Designing a nanobody against a DUF1858 domain-containing protein

The target was a DUF1858 domain-containing protein from Carnobacteriaceae.

Target sequence: MKEISLNDTVYDTVSKHPEVREVIVGLGFSPLRDDKMLQTAGRMMTLGKAAKQFGISYETIVTTMQNNGFQVKEKHL

The site was largely helical. It presented nonpolar side chains, including Phe29, Pro31, Leu32, Met37, Ala41, Met44, Met45 and Phe54, alongside the polar Lys36, Thr40, Arg43, Lys49 and Gln53.

Starting nanobody: QVQLQESGGGLVQAGGSLRLSCAASERLPDDFVMGWFRQGPGKEREFAAAIMIAFGMTYYADSVKGRFTISRDNDKNTVYLQMNSLKPDDTAVYYCAAGELVPDADPPSEEVYRYWGQGTQVTVSS

Residues are numbered sequentially along each chain, without an antibody numbering scheme. The starting nanobody met the site through CDR2 and CDR3, with Asp31 of CDR1 also reaching the target's Lys36. All structures and outcomes here were computed, and no statement about binding has experimental support. Each step mutated the running best, initially this design, and was compared with it. Mutations always refer to the nanobody.

Step 1. Alanine 54 to isoleucine, glycine 56 to threonine, tyrosine 59 to methionine and valine 102 to asparagine gave a variant predicted to bind more weakly. Gly56 and Tyr59 had made hydrogen bonds to the target's Gln53 and Met44 backbone, respectively, and methionine lacks the tyrosine hydroxyl. The variant could not be placed reliably, so its contacts were unknown.

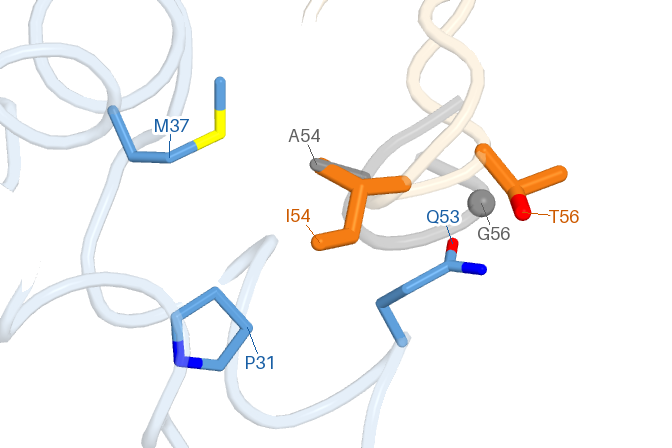
Alanine 54 to isoleucine and glycine 56 to threonine near the target's Pro31, Met37 and Gln53, with old side chains gray, new ones orange and target residues blue. These views use one predicted model apiece and draw its polar contacts as dashes; the description keeps to bonds found in a majority of the models.

Step 2. With phenylalanine 55 to tryptophan, leucine 101 to serine, alanine 105 to tyrosine and proline 107 to phenylalanine, the nanobody was predicted to bind more weakly. No dependable complex emerged. Phe55 had nestled among the target's Phe29, Pro31, Leu32, Ala41, Met45 and Phe54, where tryptophan may be too large, and serine would offer the target's Met44 less nonpolar surface than Leu101 had.

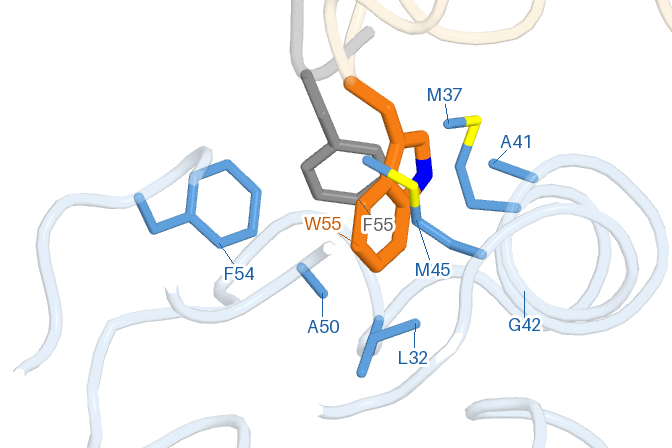
Phenylalanine 55 to tryptophan near the target's Leu32, Ala41, Met45 and Phe54.

Step 3. Alanine 54 to glutamate, threonine 58 to isoleucine, tyrosine 59 to leucine and alanine 105 to methionine were combined, and predicted binding was weaker. The variant's position was uncertain. Leucine could not reproduce the Tyr59 hydrogen bond, and glutamate may have put a charge beside the target's nonpolar Met37.

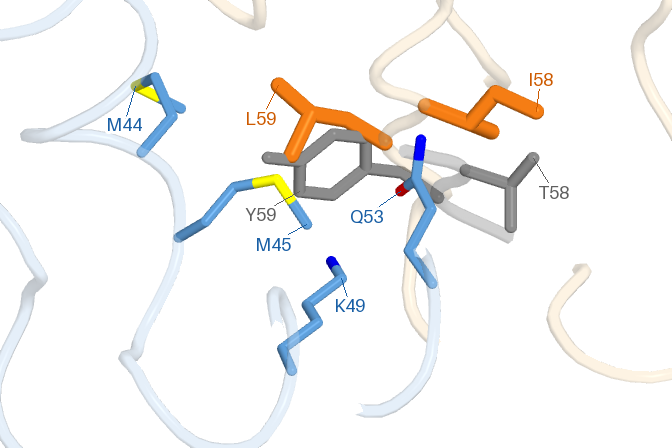
Threonine 58 to isoleucine and tyrosine 59 to leucine near the target's Met44, Lys49 and Gln53.

Step 4. Phenylalanine 55 to asparagine, with aspartate 106 to serine, was predicted to bind more weakly. This variant also lacked a reliable placement. Since Asp106 had made no lasting contact, the likelier cause was the exchange of a well-surrounded aromatic ring for a small polar amide.

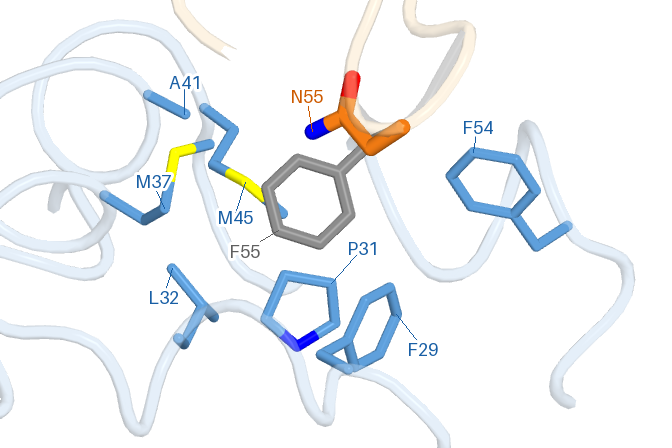
Phenylalanine 55 to asparagine, laid onto the earlier design's pose, near the target's Phe29, Pro31, Leu32 and Met45.

Step 5. After glycine 56 to histidine and methionine 57 to glutamate, the nanobody was expected to bind more weakly. Met57 had rested against the target's Lys49, Ala50, Gln53 and Phe54. Glutamate might in principle pair with the lysine, but would suit the nonpolar neighbors poorly, and no trustworthy complex was obtained.

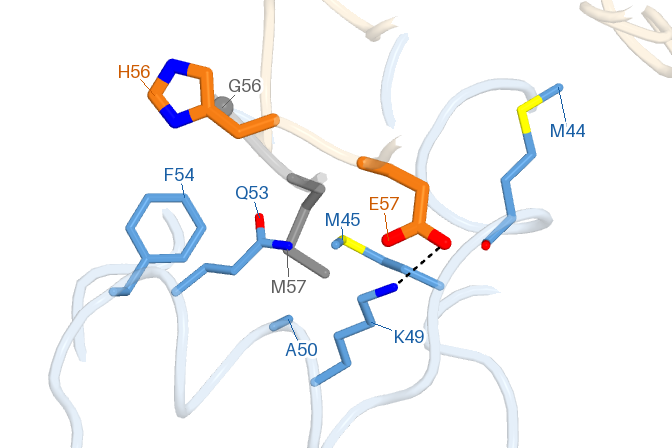
Methionine 57 to glutamate and glycine 56 to histidine near the target's Lys49, Ala50, Gln53 and Phe54.

Step 6. Methionine 57 to isoleucine, threonine 58 to glutamine, valine 102 to leucine and proline 103 to serine together weakened predicted binding. The new contacts could not be established. Branched isoleucine may lack the reach of Met57, and serine removed the proline ring that had lain against the target's Thr40.

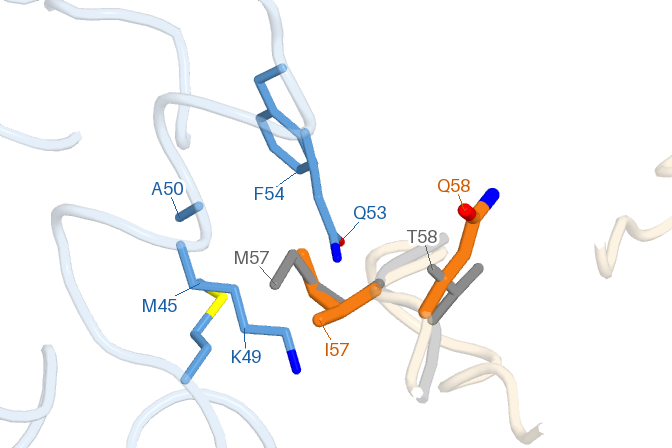
Methionine 57 to isoleucine and threonine 58 to glutamine near the target's Lys49, Gln53 and Phe54.

Step 7. A variant carrying glycine 56 to valine, methionine 57 to valine, proline 103 to asparagine and proline 107 to leucine was predicted to bind more weakly. All the replaced residues had touched the target, and the variant found no settled position. Adjacent valines may have strained CDR2, since glycine permits backbone shapes that valine resists.

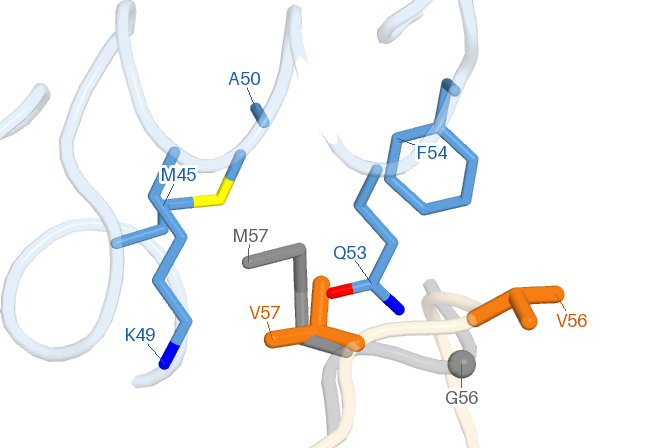
Glycine 56 and methionine 57 each to valine, laid onto the earlier design's pose, near the target's Lys49, Gln53 and Phe54.

Step 8. Aspartate 30 to valine and threonine 58 to asparagine led to weaker predicted binding, without a reliable complex. Asp30 had only grazed the target's Met37. Thr58 had bonded to the target's Lys49 through the backbone, which asparagine could also do, so the old contacts offered no clear explanation.

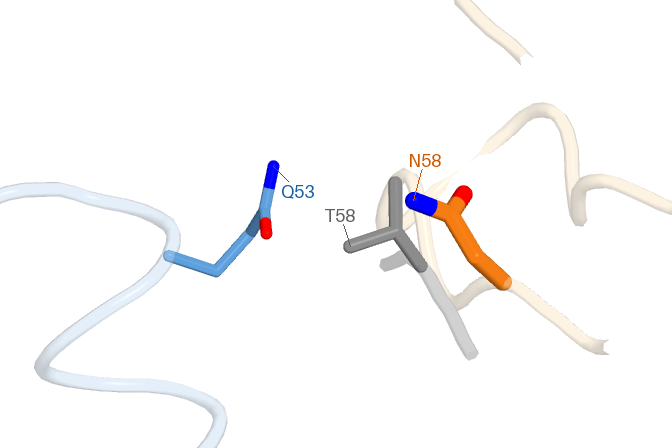
Threonine 58 to asparagine near the target's Gln53.

Step 9. With proline 107 to leucine and proline 108 to tyrosine, the nanobody was predicted to bind far more tightly, and it became the running best. Leu107 lay against the target's Met44, as proline had, while position 108 still made no lasting contact. Tyr59 gained contact with the target's Lys49, and Met57 drew away from the target's Gln53. These shifts hardly explained so large a gain, though removing the prolines may have let CDR3 settle differently. Leu107 had not been enough in the combination of step 7.

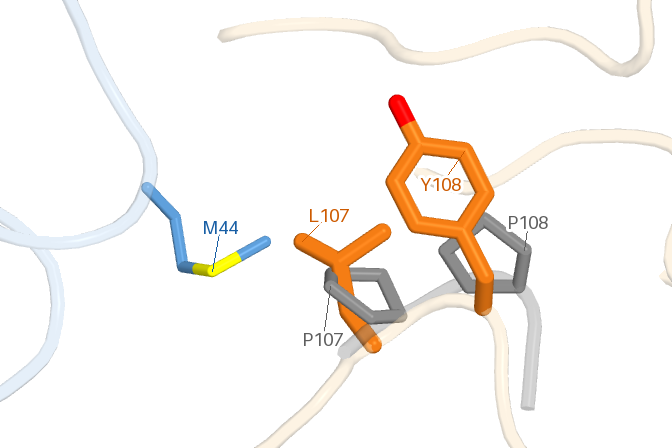
Proline 107 to leucine and proline 108 to tyrosine near the target's Met44.

Step 10. Phenylalanine 55 to glycine, glycine 56 to tyrosine, proline 103 to histidine and tyrosine 108 to valine produced a variant predicted to bind far more weakly. It could not be positioned with confidence. Glycine presumably left the hydrophobic patch around position 55 uncovered, and a ring at the neighboring position evidently did not compensate.

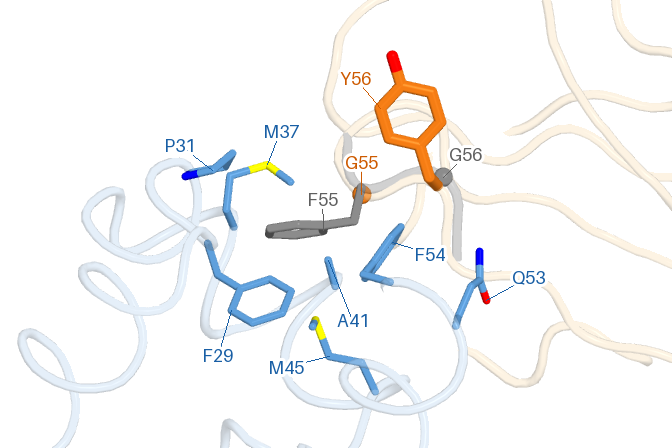
Phenylalanine 55 to glycine and glycine 56 to tyrosine, laid onto the earlier design's pose, near the target's Phe29, Pro31, Met45 and Gln53.

Step 11. Alanine 54 to valine, glycine 99 to alanine, valine 102 to alanine and alanine 105 to leucine gave a nanobody predicted to bind more tightly, and all were carried forward. Val54 pressed against the target's Pro31 and Met37, and Leu105 against its Met44, where the alanines had only brushed them. Leu101 now lay along the target's Thr40, Ala41 and Met44, while positions 99 and 102 remained marginal. The added nonpolar contact apparently outweighed the loss of a salt bridge from Glu100 to the target's Lys36.

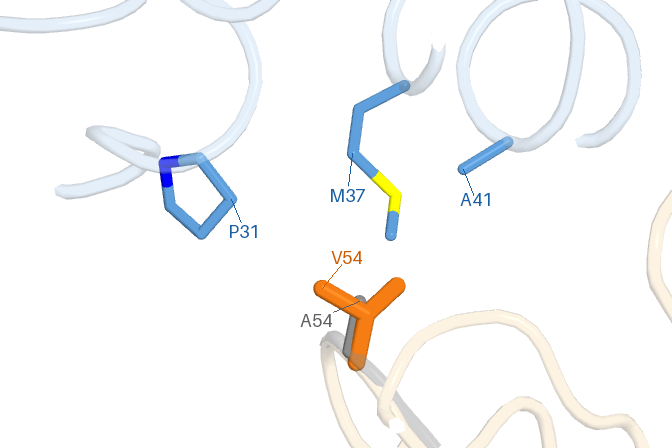
Alanine 54 to valine near the target's Pro31, Met37 and Ala41.

Step 12. When aspartate 31 to leucine, valine 54 to leucine, tyrosine 59 to glutamine and leucine 107 to tyrosine were introduced, predicted binding became far weaker. No credible complex remained. The mutations removed an acid near the target's Lys36 and a ring against its Lys49, and may have crowded the places that Val54 and Leu107 had filled.

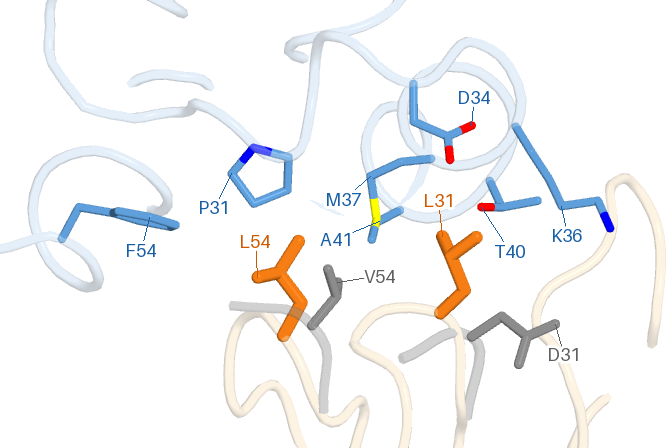
Valine 54 and aspartate 31 each to leucine near the target's Pro31, Lys36 and Met37.

Step 13. The variant with aspartate 31 to glutamate, valine 54 to serine, tyrosine 59 to phenylalanine and proline 103 to serine was predicted to bind far more weakly. Glu31 only skimmed the target's Met37, and Ser54 gave up the close fit against Pro31 and Met37. Phe59 kept the target's Lys49 but lost the hydrogen bond to Met44, while Ser103 kept Arg43 but lost Thr40. Extra contacts from the nanobody's Phe55 and Met57 did not appear to offset these losses.

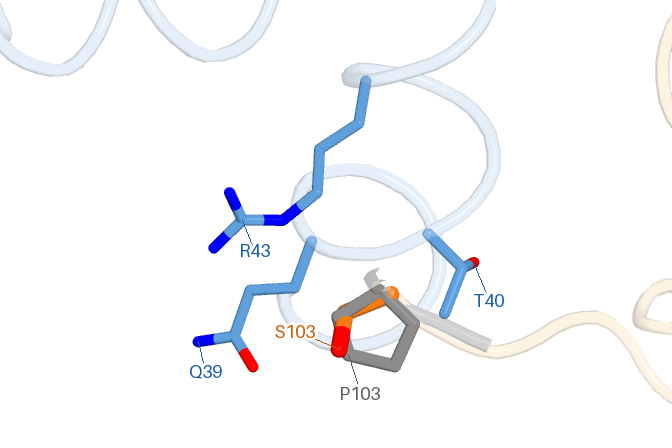
Proline 103 to serine near the target's Gln39, Thr40 and Arg43.

Step 14. Leucine 28 to isoleucine, paired with tyrosine 59 to tryptophan, was predicted to bind more tightly, and the pair joined the running best. Trp59 gave up the hydrogen bond but lay against both Met44 and Lys49 of the target, suggesting that a broad ring could more than replace it. Met57 reached the target's Met45, and Thr58 took over from Gly56 in bonding to the target's Gln53. Position 28 stayed off the interface, making tryptophan the likelier contributor, although it was not tested alone.

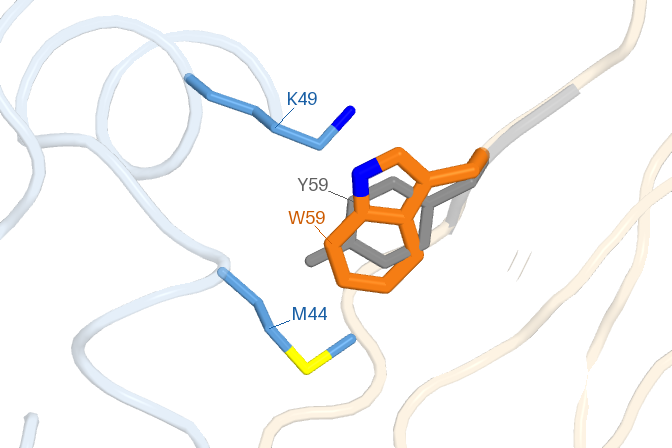
Tyrosine 59 to tryptophan near the target's Met44 and Lys49.

Step 15. Glutamate 110 to proline and arginine 114 to aspartate left predicted binding essentially unchanged, and neither was kept. Neither position touched the target steadily before or after, which probably explained why even a charge reversal was tolerated.

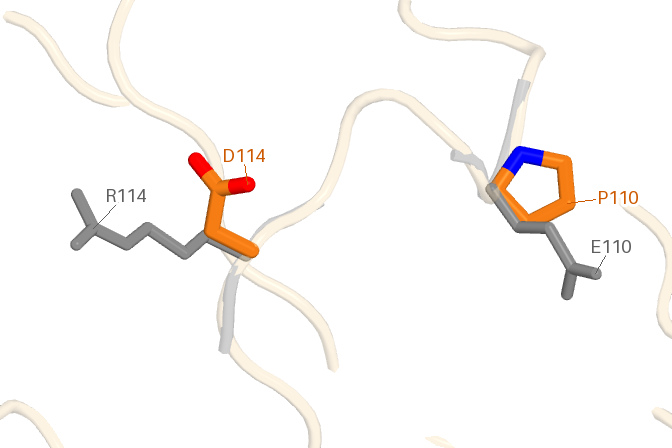
Glutamate 110 to proline and arginine 114 to aspartate, with no target residue close enough to draw.

Step 16. With valine 54 to methionine and glycine 56 to asparagine, the nanobody was expected to bind more weakly. Met54 retained the target's Pro31 and Met37, and Asn56 brushed its Gln53 but no longer its Phe54. The contacts explained little, and the cost may have lain in a more flexible side chain at 54 or a less accommodating backbone at 56.

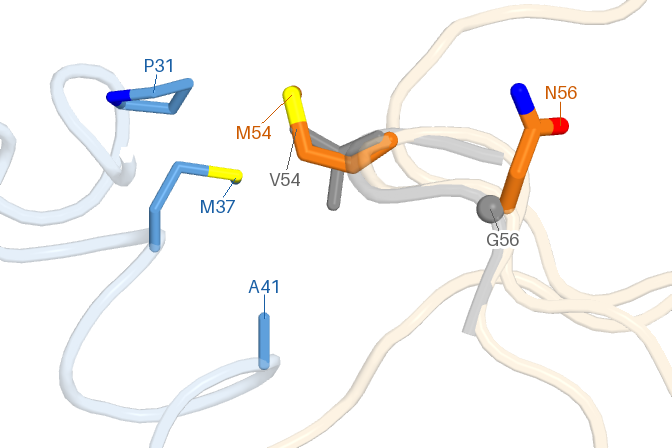
Valine 54 to methionine and glycine 56 to asparagine near the target's Pro31, Met37 and Ala41.

Step 17. Phenylalanine 32 to tyrosine and methionine 52 to leucine gave about the same predicted binding, so the running best stood. Leu52 met the target's Ala41 as methionine had, and position 32 stayed clear of the target. Leu105 lost its contact with the target's Met44 at no apparent net cost.

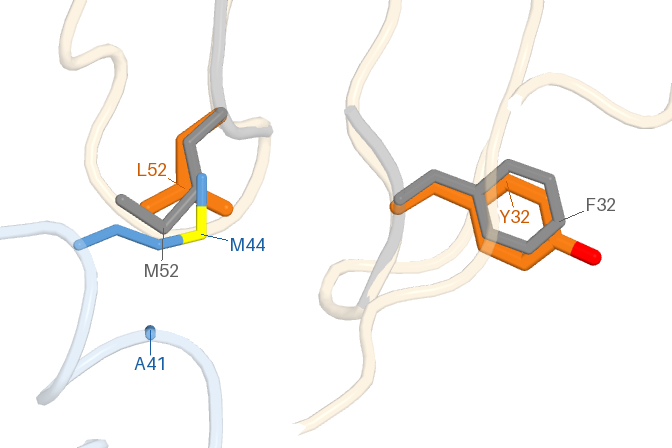
Methionine 52 to leucine and phenylalanine 32 to tyrosine near the target's Ala41 and Met44.

Step 18. Valine 33 to asparagine, alanine 102 to leucine, proline 103 to lysine and leucine 107 to alanine yielded a variant predicted to bind far more weakly. Positions 33 and 102 remained peripheral. Lys103 lost the target's Thr40 and placed a positive charge beside its Arg43, while Ala107 scarcely reached its Met44. Either change could plausibly have contributed.

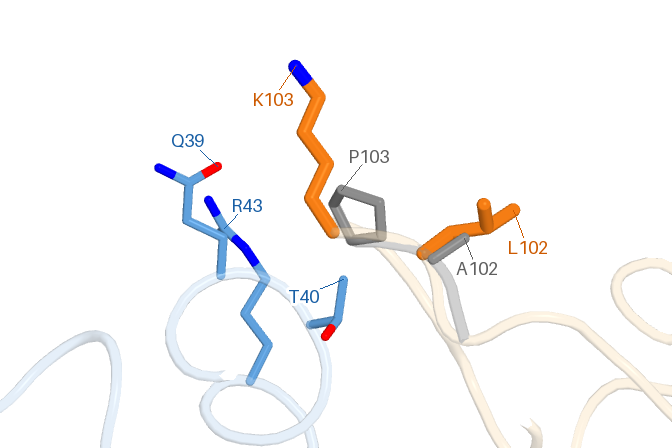
Proline 103 to lysine and alanine 102 to leucine near the target's Gln39, Thr40 and Arg43.

The best design overall was that of step 14, which carried Ile28, Val54, Trp59, Ala99, Ala102, Leu105, Leu107 and Tyr108. It had a confidently modelled interface and was predicted to bind far more tightly than the starting nanobody.

Final nanobody: QVQLQESGGGLVQAGGSLRLSCAASERIPDDFVMGWFRQGPGKEREFAAAIMIVFGMTWYADSVKGRFTISRDNDKNTVYLQMNSLKPDDTAVYYCAAAELAPDLDLYSEEVYRYWGQGTQVTVSS

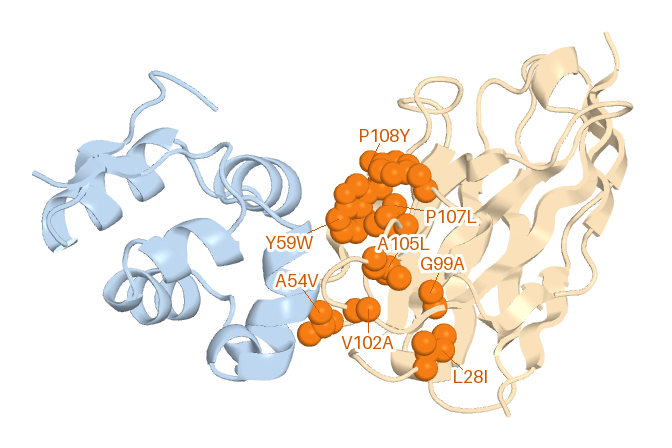
The final complex, with the target pale blue, the nanobody pale orange and side chains that differ from the start as orange spheres.

The predictions favored a mainly nonpolar binding surface, although mutations always came in groups and single preferences remain inferences. In CDR2, they favored Phe55 against the target's Phe29, Pro31, Leu32 and Met45, compact Val54 against its Pro31 and Met37, flexible Met57 along its Met45, Lys49, Ala50 and Phe54, and broad Trp59 across its Met44 and Lys49. Either methionine or leucine served at position 52. In CDR3, they favored leucines at 101, 105 and 107 around the target's Met44, Tyr108 beside Leu107, and Pro103 against the target's Thr40 and Arg43. Polar support came from Thr58, hydrogen bonded to the target's Lys49 and Gln53, and from Asp31, whose salt bridge to the target's Lys36 was present in the final model but not throughout.

The predictions argued against replacing Phe55, Gly56, Met57, Thr58 or Pro103, since every variant that did so was computed to bind more weakly. They also disfavored combinations with a polar or larger residue in place of Val54, or with alanine or an aromatic ring at 107. This target appeared to prefer hydrophobic side chains sized closely to each patch of its surface.